# Mutating a nanobody against a Bacillaceae DUF1499 protein

The target was a DUF1499 domain-containing protein from Bacillaceae.

Target sequence: MSKSYHGVKDGQLAECPNSPNCVSTQTEKSDKQMQPLPFTGDLAETRRRLKQILNDMDRTSIEMETDTYIHAIVTTKLLRFKDDIEFYLDEQEGLVHFRSASRVGYSDLGVNRKRMENISELYQRRNEEEKA

Starting nanobody, numbered sequentially rather than by an antibody scheme: QVQLQESGGGLVQAGGSLRLSCAASGSISTNIMMGWYRQAPGKQREFVAISNNRYENQAGSVKGRFTISRDNAKNTVYLQMNSLEPEDTAVYYCNVYAKGKRYWGQGTQVTVSA

Computed backbone of the complex, before any changes:
């Protein structure tokens, strides 16, 4: 079993573990799959949009950022657990891939999926407003 | 288990138009990402346009000339290509992103003569 990592290796974010505390756009595990997001404009505009959303989120800090990668850490309110949100911006394909996973524990009670659903909704809603 | 069938390619003079179609078979959700990519001889495959149920995006080189649209009832995506230029000559591939990976069609040739 390969160890988890943060970052992008050969165009891939790390695979999700078997535990129900991870979601990803690049996993083949059906219970953890989510759809990637399309770019909004070019790479820089897309990165800016994601950063804006992350900066508006409670208890969330961006830990690392490159032109094509963003790593943020969310600290949960009650138990102070840390969840990692990672974005890989694939310019060649025009897609934003992501992974959200808890560092510890077995079950996240759906928190990682709900978080990424909310981020995806905010991302798509702002994109629609700008086009209108 | 996703199969893709492209059609609509051909030879056209510069300034002309073509419409590509791609039908996807299999169990596909309506919010699935579908798109078009192209590969010219000696070049890497490049993004042309993508769409989901809510919005779409196009590569800068085709913006204003190409339009992607969908018919969700038929699981079909279209690429309307107007004001074609010789630089648009390529094999055009349909793509869906499903089950954590991409599925590709076999491609349809578009050739734009000067």
């Amino acid at each position: 079993m390969s160890k988890s990592y943060h970052g992008v290796k050969d165009g891939q974010l790390a695979e999700c573990p078997n535990s129900p505390n991870c979601v990803s756009t690049q996993t083949e595990k059906s219970d953890k799959q989510m759809q990637p997001l399309p770019f909004t404009g070019d790479l820089a505009e897309t990165r800016r949009r994601l950063k804006q959303i992350l900066n508006d989120m409670d208890r969330t800090s961006i830990e690392m950022e490159t032109d094509t990668y963003i790593h943020a850490i969310v600290t949960t309110k009650l138990l102070r657990f840390k969840d990692d949100i990672e974005f890989y911006l694939d310019e060649q394909e025009g897609l934003v891939h992501f992974r959200s996973a808890s560092r510890v524990g077995y079950s996240d009670l759906g928190v990682n999926r709900k978080r990424m659903e909310n981020i995806s909704e905010l991302y798509q809603r702002r994109n629609e407003e700008e086009k209108a | 288990q996703v199969q893709l069938q492209e059609s609509g390619g051909g030879l056209v003079q510069a300034g002309g138009s073509l419409r590509l179609s791609c039908a996807a078979s299999g169990s596909i959700s309506t919010n699935i990402m579908m798109g078009w990519y192209r590969q010219a001889p000696g070049k890497q495959r490049e993004f042309v346009a993508i769409s989901n149920n809510r919005y779409e995006n196009q590569a800068g080189s085709v913006k204003g000339r190409f339009t992607i649209s969908r018919d969700n009832a038929k699981n079909t995506v279209y690429l309307q290509m107007n004001s074609l230029e010789p630089e648009d000559t390529a094999v055009y591939y349909c793509n869906v992103y499903a089950k954590g990976k991409r599925y590709w069609g076999q491609g349809t040739q578009v050739t734009v003569s000067a």

All structures and binding effects described here were predicted, and none were measured.

## Step 1: M33S+A98G

In the presence of M33S+A98G, predicted binding appeared greatly diminished. In CDR1, M33 had rested against target L37, P38 and L95 and made a backbone hydrogen bond to Q35, which A98 in CDR3 only grazed. The variant could not be placed reliably. Serine may have left a hydrophobic patch uncovered, or glycine may have loosened CDR3. The starting design remained the parent sequence.

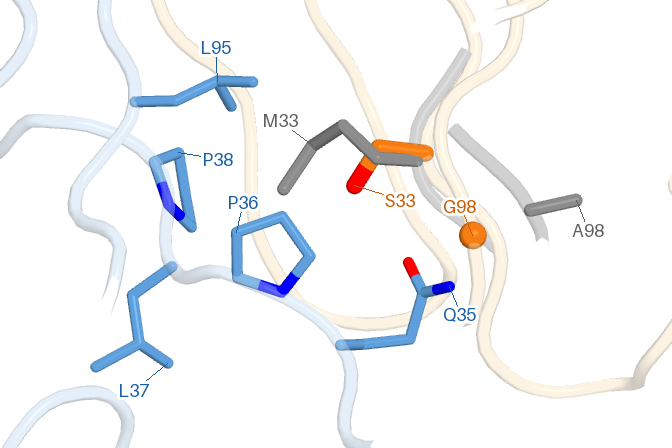
M33S+A98G overlaid on the earlier pose near target Q35, L37, P38 and L95, with old side chains gray, new ones orange and target residues blue. These views use one predicted model apiece and draw its polar contacts as dashes; the text follows the consensus of the predictions, so the two can differ.

## Step 2: N53L

Given N53L, modelled binding dropped sharply, and the mutation was discarded. N53, in CDR2, had no consistent target partner, yet the leucine variant lacked a dependable pose. Direct contacts did not explain the loss, although the loop's shape may have depended on asparagine.

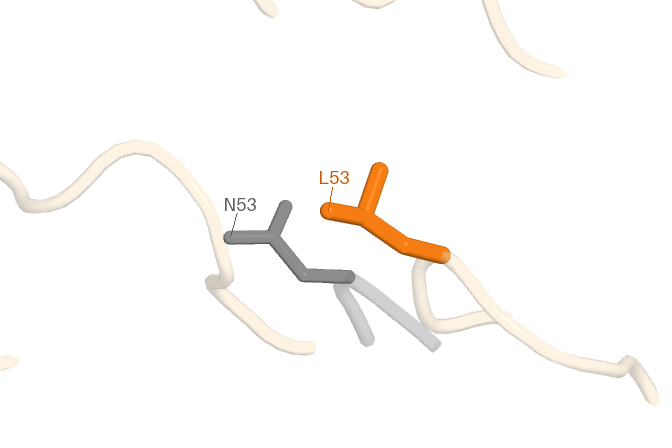
N53L, with no target residue near enough to be drawn.

## Step 3: Y55E

The Y55E variant was predicted to bind about as well as the parent sequence and was not retained. In CDR2, tyrosine had lain against target P38 and N127, whereas glutamate met P38, Y123 and Q124. Binder M33 shifted from target L37 and P38 to Q35 and P36, and binder I50 from target P38 to L95. These exchanges apparently balanced out.

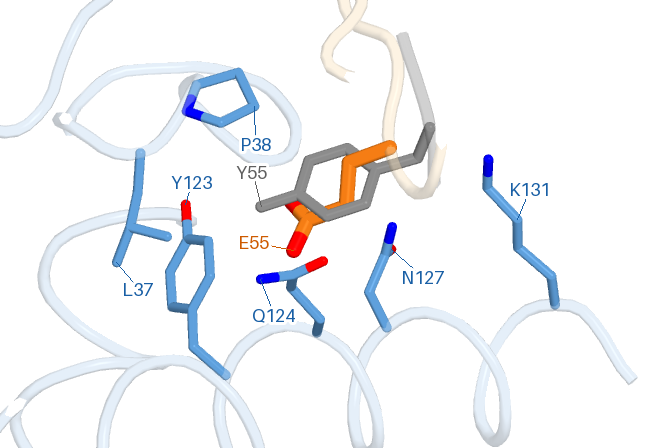
Y55E beside target P38, Y123, Q124 and N127.

## Step 4: N52S+R102N

Once N52S+R102N was introduced, the computed interaction weakened greatly, so the parent sequence stood. N52 in CDR2 had hydrogen-bonded to target Q124, while R102 in CDR3 had touched target E93 and L95 and formed a salt bridge with E93. Both replacements were shorter, and one removed a positive charge. No trustworthy pose emerged, and either mutation could have been responsible.

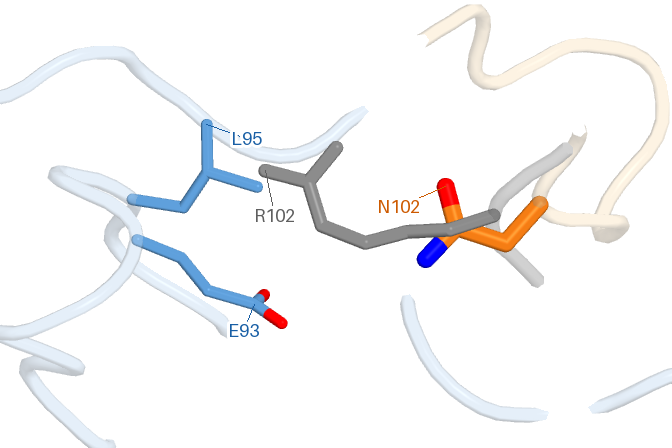
R102N overlaid on the earlier pose beside target E93 and L95.

## Step 5: K101N

With K101N present, predicted binding appeared unaffected. This CDR3 lysine had only brushed target E28, and asparagine found no lasting partner. Binder M33 traded target L37 for P36, and binder K99 lost its backbone hydrogen bond to target Q33. The charge at position 101 seemed dispensable, but the mutation was not kept.

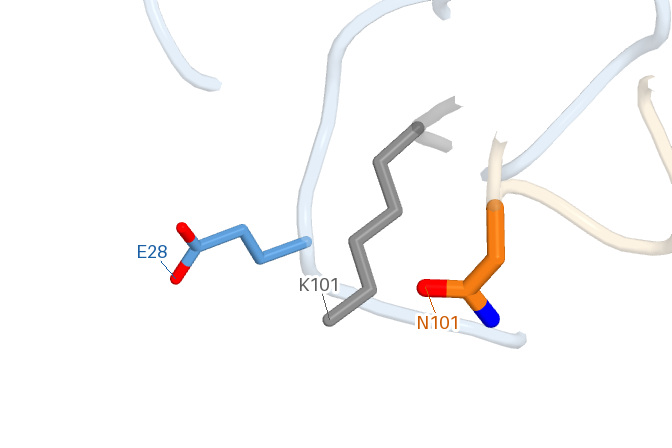
K101N near target E28.

## Step 6: Y97D

Modelled binding dropped with Y97D, which was set aside. In CDR3, Y97 had contacted target T25, P36 and H97 and hydrogen-bonded to the T25 backbone. Aspartate kept the P36 contact and a backbone hydrogen bond to target Q35, and added further bonding to Q35, but no longer reached T25 or H97. Binder M33, K99 and R102 also lost contacts. The added polar bond probably could not replace a broad aromatic surface.

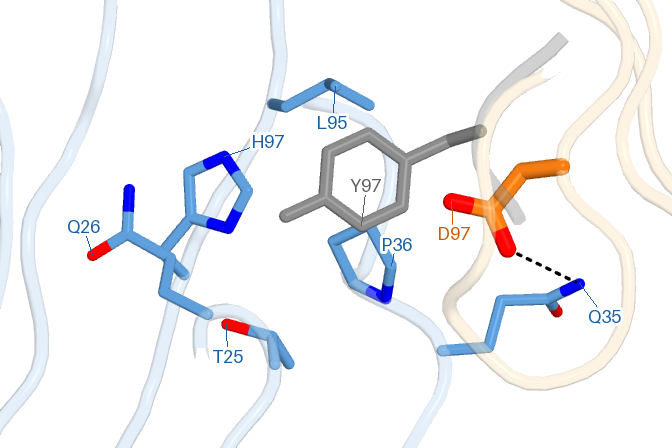
Y97D among target T25, Q35, P36 and H97.

## Step 7: N57Y+K99A

The N57Y+K99A variant was expected to bind far less avidly than the parent sequence and was dropped. N57 in CDR2 had hydrogen-bonded to the backbone of target F39 and G41, and K99 in CDR3 had made a backbone hydrogen bond to target Q33. The variant's placement was uncertain. A bulky ring might not have fitted where the small amide had, but K99A could also have contributed.

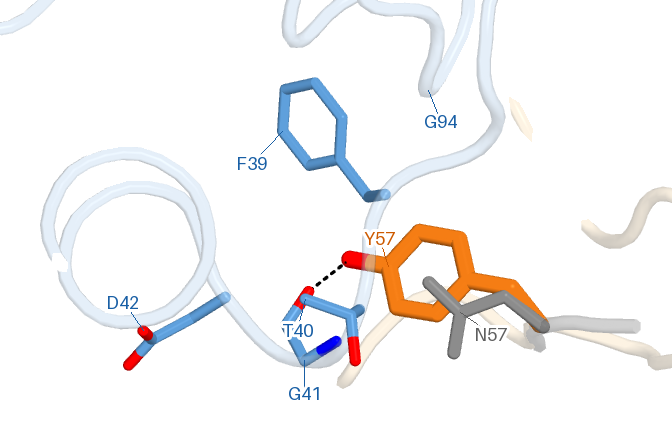
N57Y near target F39, T40 and G41.

## Step 8: I32S+G100S

Once I32S+G100S was introduced, the predicted interaction weakened, and the pair was not carried forward. I32 in CDR1 had only skimmed target Q35, and G100 in CDR3 had made glancing contact with target T25, Q26, T27 and Q33. With no reliable pose for the variant, these faint contacts offered no explanation.

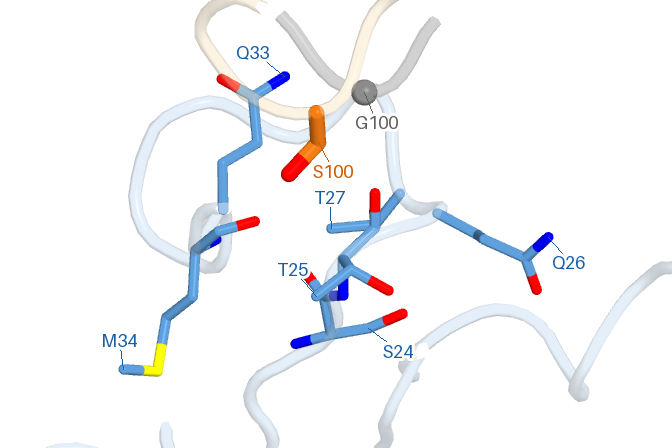
G100S overlaid on the earlier pose near target T25, Q26, T27 and Q33.

## Step 9: N57D

In the presence of N57D, computed binding appeared severely diminished, leaving the parent sequence unchanged. Binder N57 had bonded to the backbone of target F39 and G41, while the variant had no convincing pose. Aspartate is nearly the same size as asparagine, but it is negatively charged and its side chain cannot normally donate hydrogen bonds. The result suggested that this site needed a neutral donor as well as a good fit.

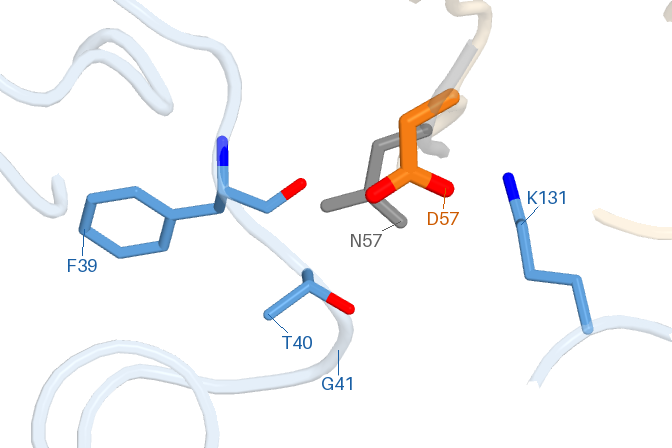
N57D near target F39, T40, G41 and K131.

## Step 10: I50V+Y97G

Given I50V+Y97G, predicted binding fell, and neither mutation was kept. In CDR2, the smaller V50 touched target L95 instead of P38. G97 gave up the tyrosine's contacts with target T25, P36 and H97 and scarcely reached Q35. Binder R45 and N52 lost hydrogen bonds, and gains such as a salt bridge from binder K101 to target E28 evidently did not compensate. This agreed with a role for the ring at 97, although I50V was not tested alone.

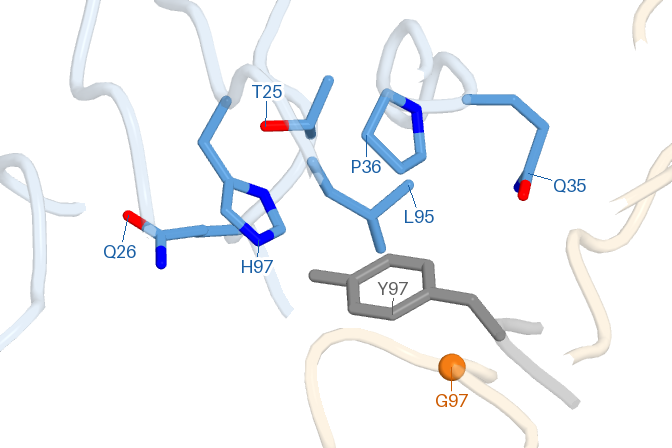
Y97G among target T25, Q35, P36 and H97.

## Step 11: N52Y

The N52Y variant was predicted to bind more avidly than the parent sequence and took its place. Asparagine had hydrogen-bonded to target Q124. Tyrosine instead lay against P38 and Q124 and hydrogen-bonded to target Q35, while binder N53 took over the bond to Q124. A ring tipped with a hydroxyl probably suited this surface, where a proline sat between polar side chains.

The surrounding contacts shifted too. Binder M33 and Y97 settled against target Q35, but M33 left target L37, Y97 lost its bond to target T25, and binder R54 lost its salt bridge to target E121.

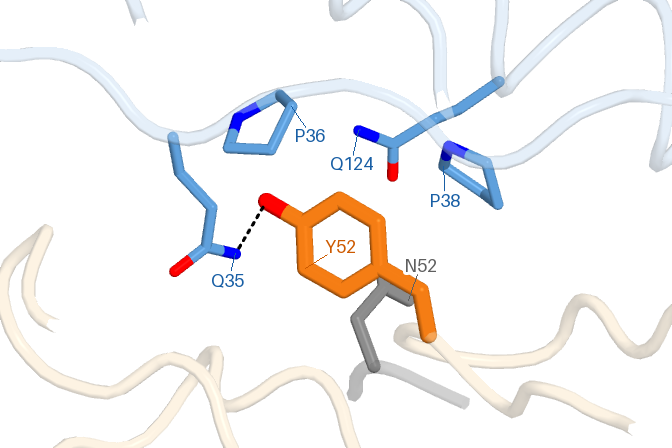
N52Y among target Q35, P36, P38 and Q124.

## Step 12: R102V

Once R102V was introduced, the modelled interaction weakened markedly, and the mutation was rejected. The CDR3 arginine had formed a salt bridge with target E93, whereas the short, uncharged valine held no stable contact. Losing that charge pair was the simplest explanation.

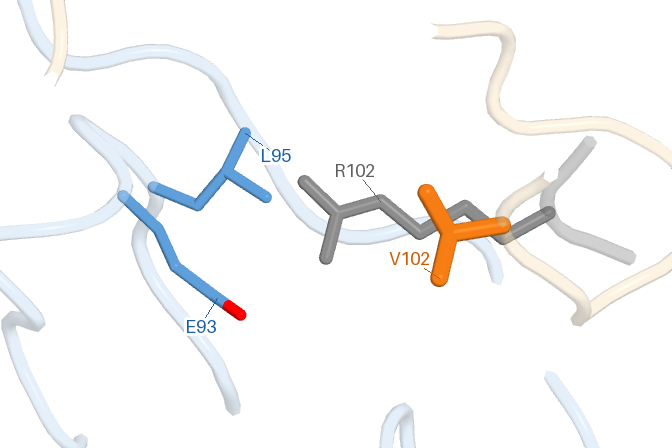
R102V beside target E93 and L95.

## Step 13: Y97W+G100S

In the presence of Y97W+G100S, predicted binding appeared enhanced, and both CDR3 mutations joined N52Y in the parent sequence. Tryptophan covered target Q35, P36 and L95, just as tyrosine had. G100 had only grazed target Q33 and Q35, but serine fitted against Q33 and M34.

The new contacts pointed toward serine, though the larger ring might also have helped. G100S had been part of a losing pair in step 8, so its accompanying mutation or the surrounding sequence presumably mattered.

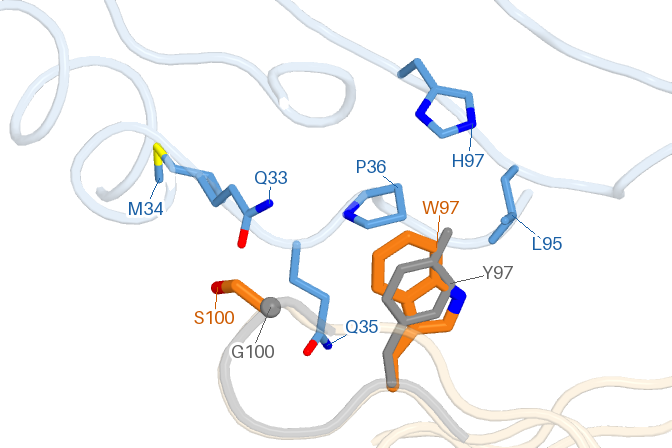
Y97W+G100S beside target Q33, M34, Q35, P36 and L95.

## Step 14: R102H

Computed binding dropped with R102H, so arginine stayed. Histidine touched target E93 and hydrogen-bonded to it, but the salt bridge was gone. Binder Q44, I50 and Y52 gained contacts, while binder M33 and S100 lost theirs with target Q35 and M34, respectively. Histidine is mostly uncharged at neutral pH, and its polar contact may have been a partial substitute, consistent with a milder loss than valine caused.

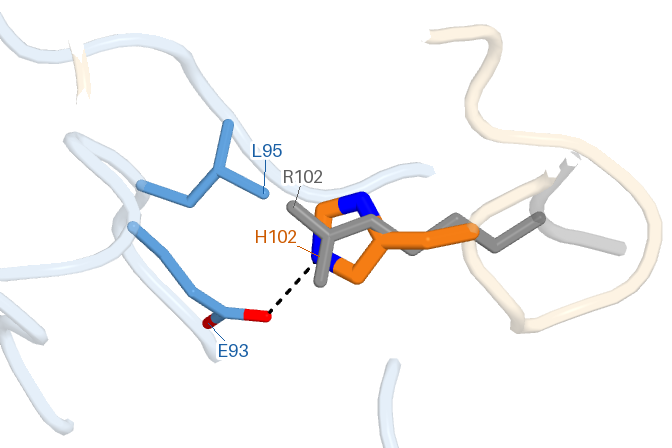
R102H beside target E93 and L95, with the old binder overlaid on the new pose.

## Step 15: Y55I

The Y55I variant was expected to bind more avidly than the parent sequence and was carried forward. By this stage, Y55 had lain against target P38, T40, N127 and K131 and hydrogen-bonded to the G41 backbone. Isoleucine gave up that bond and nestled among target P38, Y123, Q124 and N127. Binder M33 gained contact with target P36, and binder N57 with target F39.

A compact hydrophobic side chain seemed to suit this junction of loop and helix. Glutamate had reached similar residues without benefit in step 3, perhaps because burying a charge is costly, although the parent sequence had differed then.

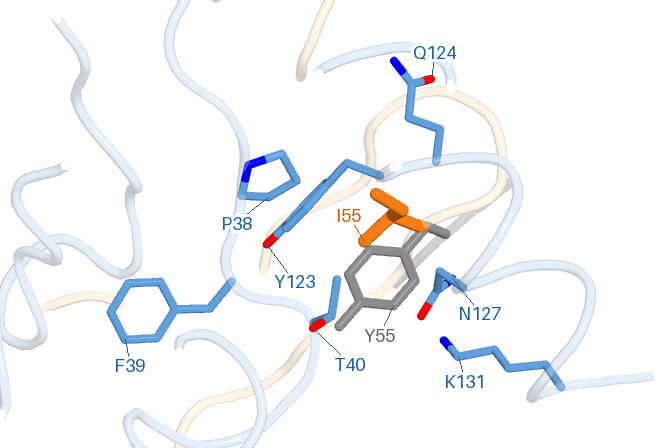
Y55I among target P38, Y123, Q124 and N127.

## Step 16: I32D

After I32D was introduced, the predicted interaction persisted essentially unaltered, and the mutation was not adopted. Neither side chain at this CDR1 position engaged the target consistently, which probably explained why swapping a hydrophobic residue for a charged one mattered so little.

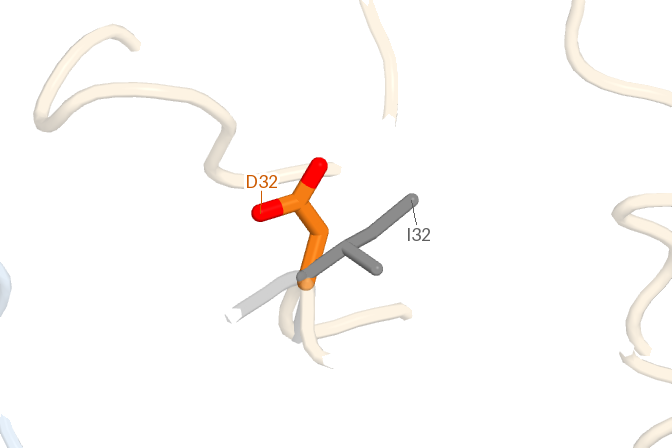
I32D, with no target residue close enough to show.

## Step 17: T30A+W97Y

With T30A+W97Y present, modelled binding appeared unaffected, and the parent sequence was retained. Position 30 in CDR1 had no regular target partner before or after. Tyrosine at 97 kept tryptophan's contacts with target Q35, P36 and L95, and binder Y52 added packing against Q35. Either ring therefore seemed adequate. This hinted that G100S had supplied the gain in step 13, though no variant isolated it.

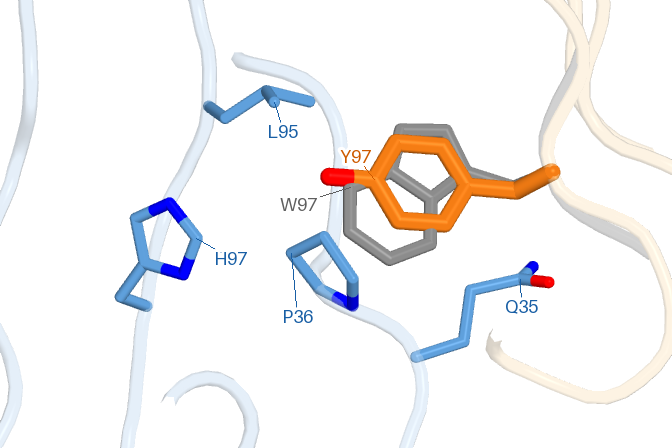
W97Y among target Q35, P36, L95 and H97.

## Step 18: N31L

Given N31L, predicted binding stayed level, and the mutation was left out. N31 in CDR1 had only brushed target Q35, and leucine made no persistent contact. Binder N57 lost its hydrogen bond to the target F39 backbone without evident cost, suggesting that this particular bond was dispensable here.

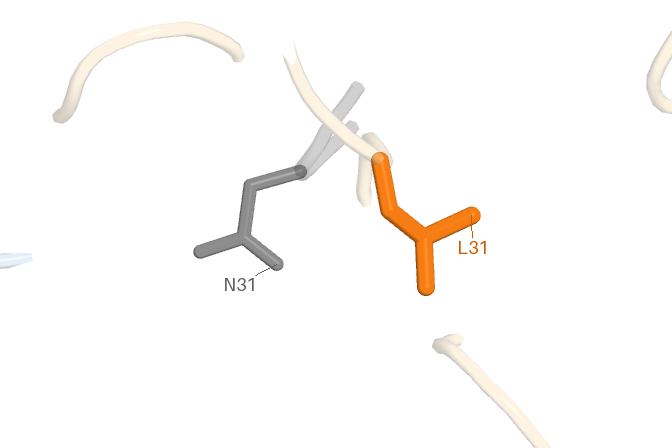
N31L, with no target residue within drawing range.

## The resulting design

The best design carried N52Y+Y55I+Y97W+G100S and was predicted to bind far better than the starting nanobody, with a confidently modelled interface.

Final sequence: QVQLQESGGGLVQAGGSLRLSCAASGSISTNIMMGWYRQAPGKQREFVAISYNRIENQAGSVKGRFTISRDNAKNTVYLQMNSLEPEDTAVYYCNVWAKSKRYWGQGTQVTVSA

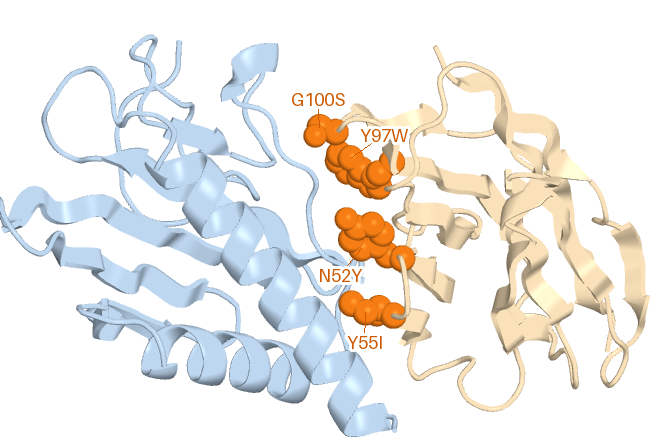
The whole final complex, with the target pale blue, the binder pale orange and the side chains that differ from the start as orange spheres.

## What this target wanted from a binder

The predictions favored hydrophobic and aromatic cover over target Q35, P36, P38 and L95, supplied by binder M33, I50, Y52 and either tryptophan or tyrosine at 97. Tyrosine at 52 also offered a hydrogen bond to target Q35. Isoleucine suited position 55, between target P38 and the helix bearing Y123, Q124 and N127, and serine at 100 probably helped beside target Q33 and M34.

Around this center, the predictions favored specific polar partners: arginine at 102 for target E93, asparagine at 57 for the target backbone at F39 and G41, and asparagine at 53, which ended up bonded to target Q124. Binder R54 paired with target E128, and framework residues Y37, R45 and F47 held the target loop from Q92 to G94, although none of these was mutated.

The changes to avoid were removing the charge at 102, placing aspartate at 57 or 97, and placing leucine at 53. Serine at 33, tyrosine at 57 and glycine at 97 were also suspect, but had been tried only in pairs. Binder positions 30, 31, 32 and 101 each tolerated a substitution without predicted gain.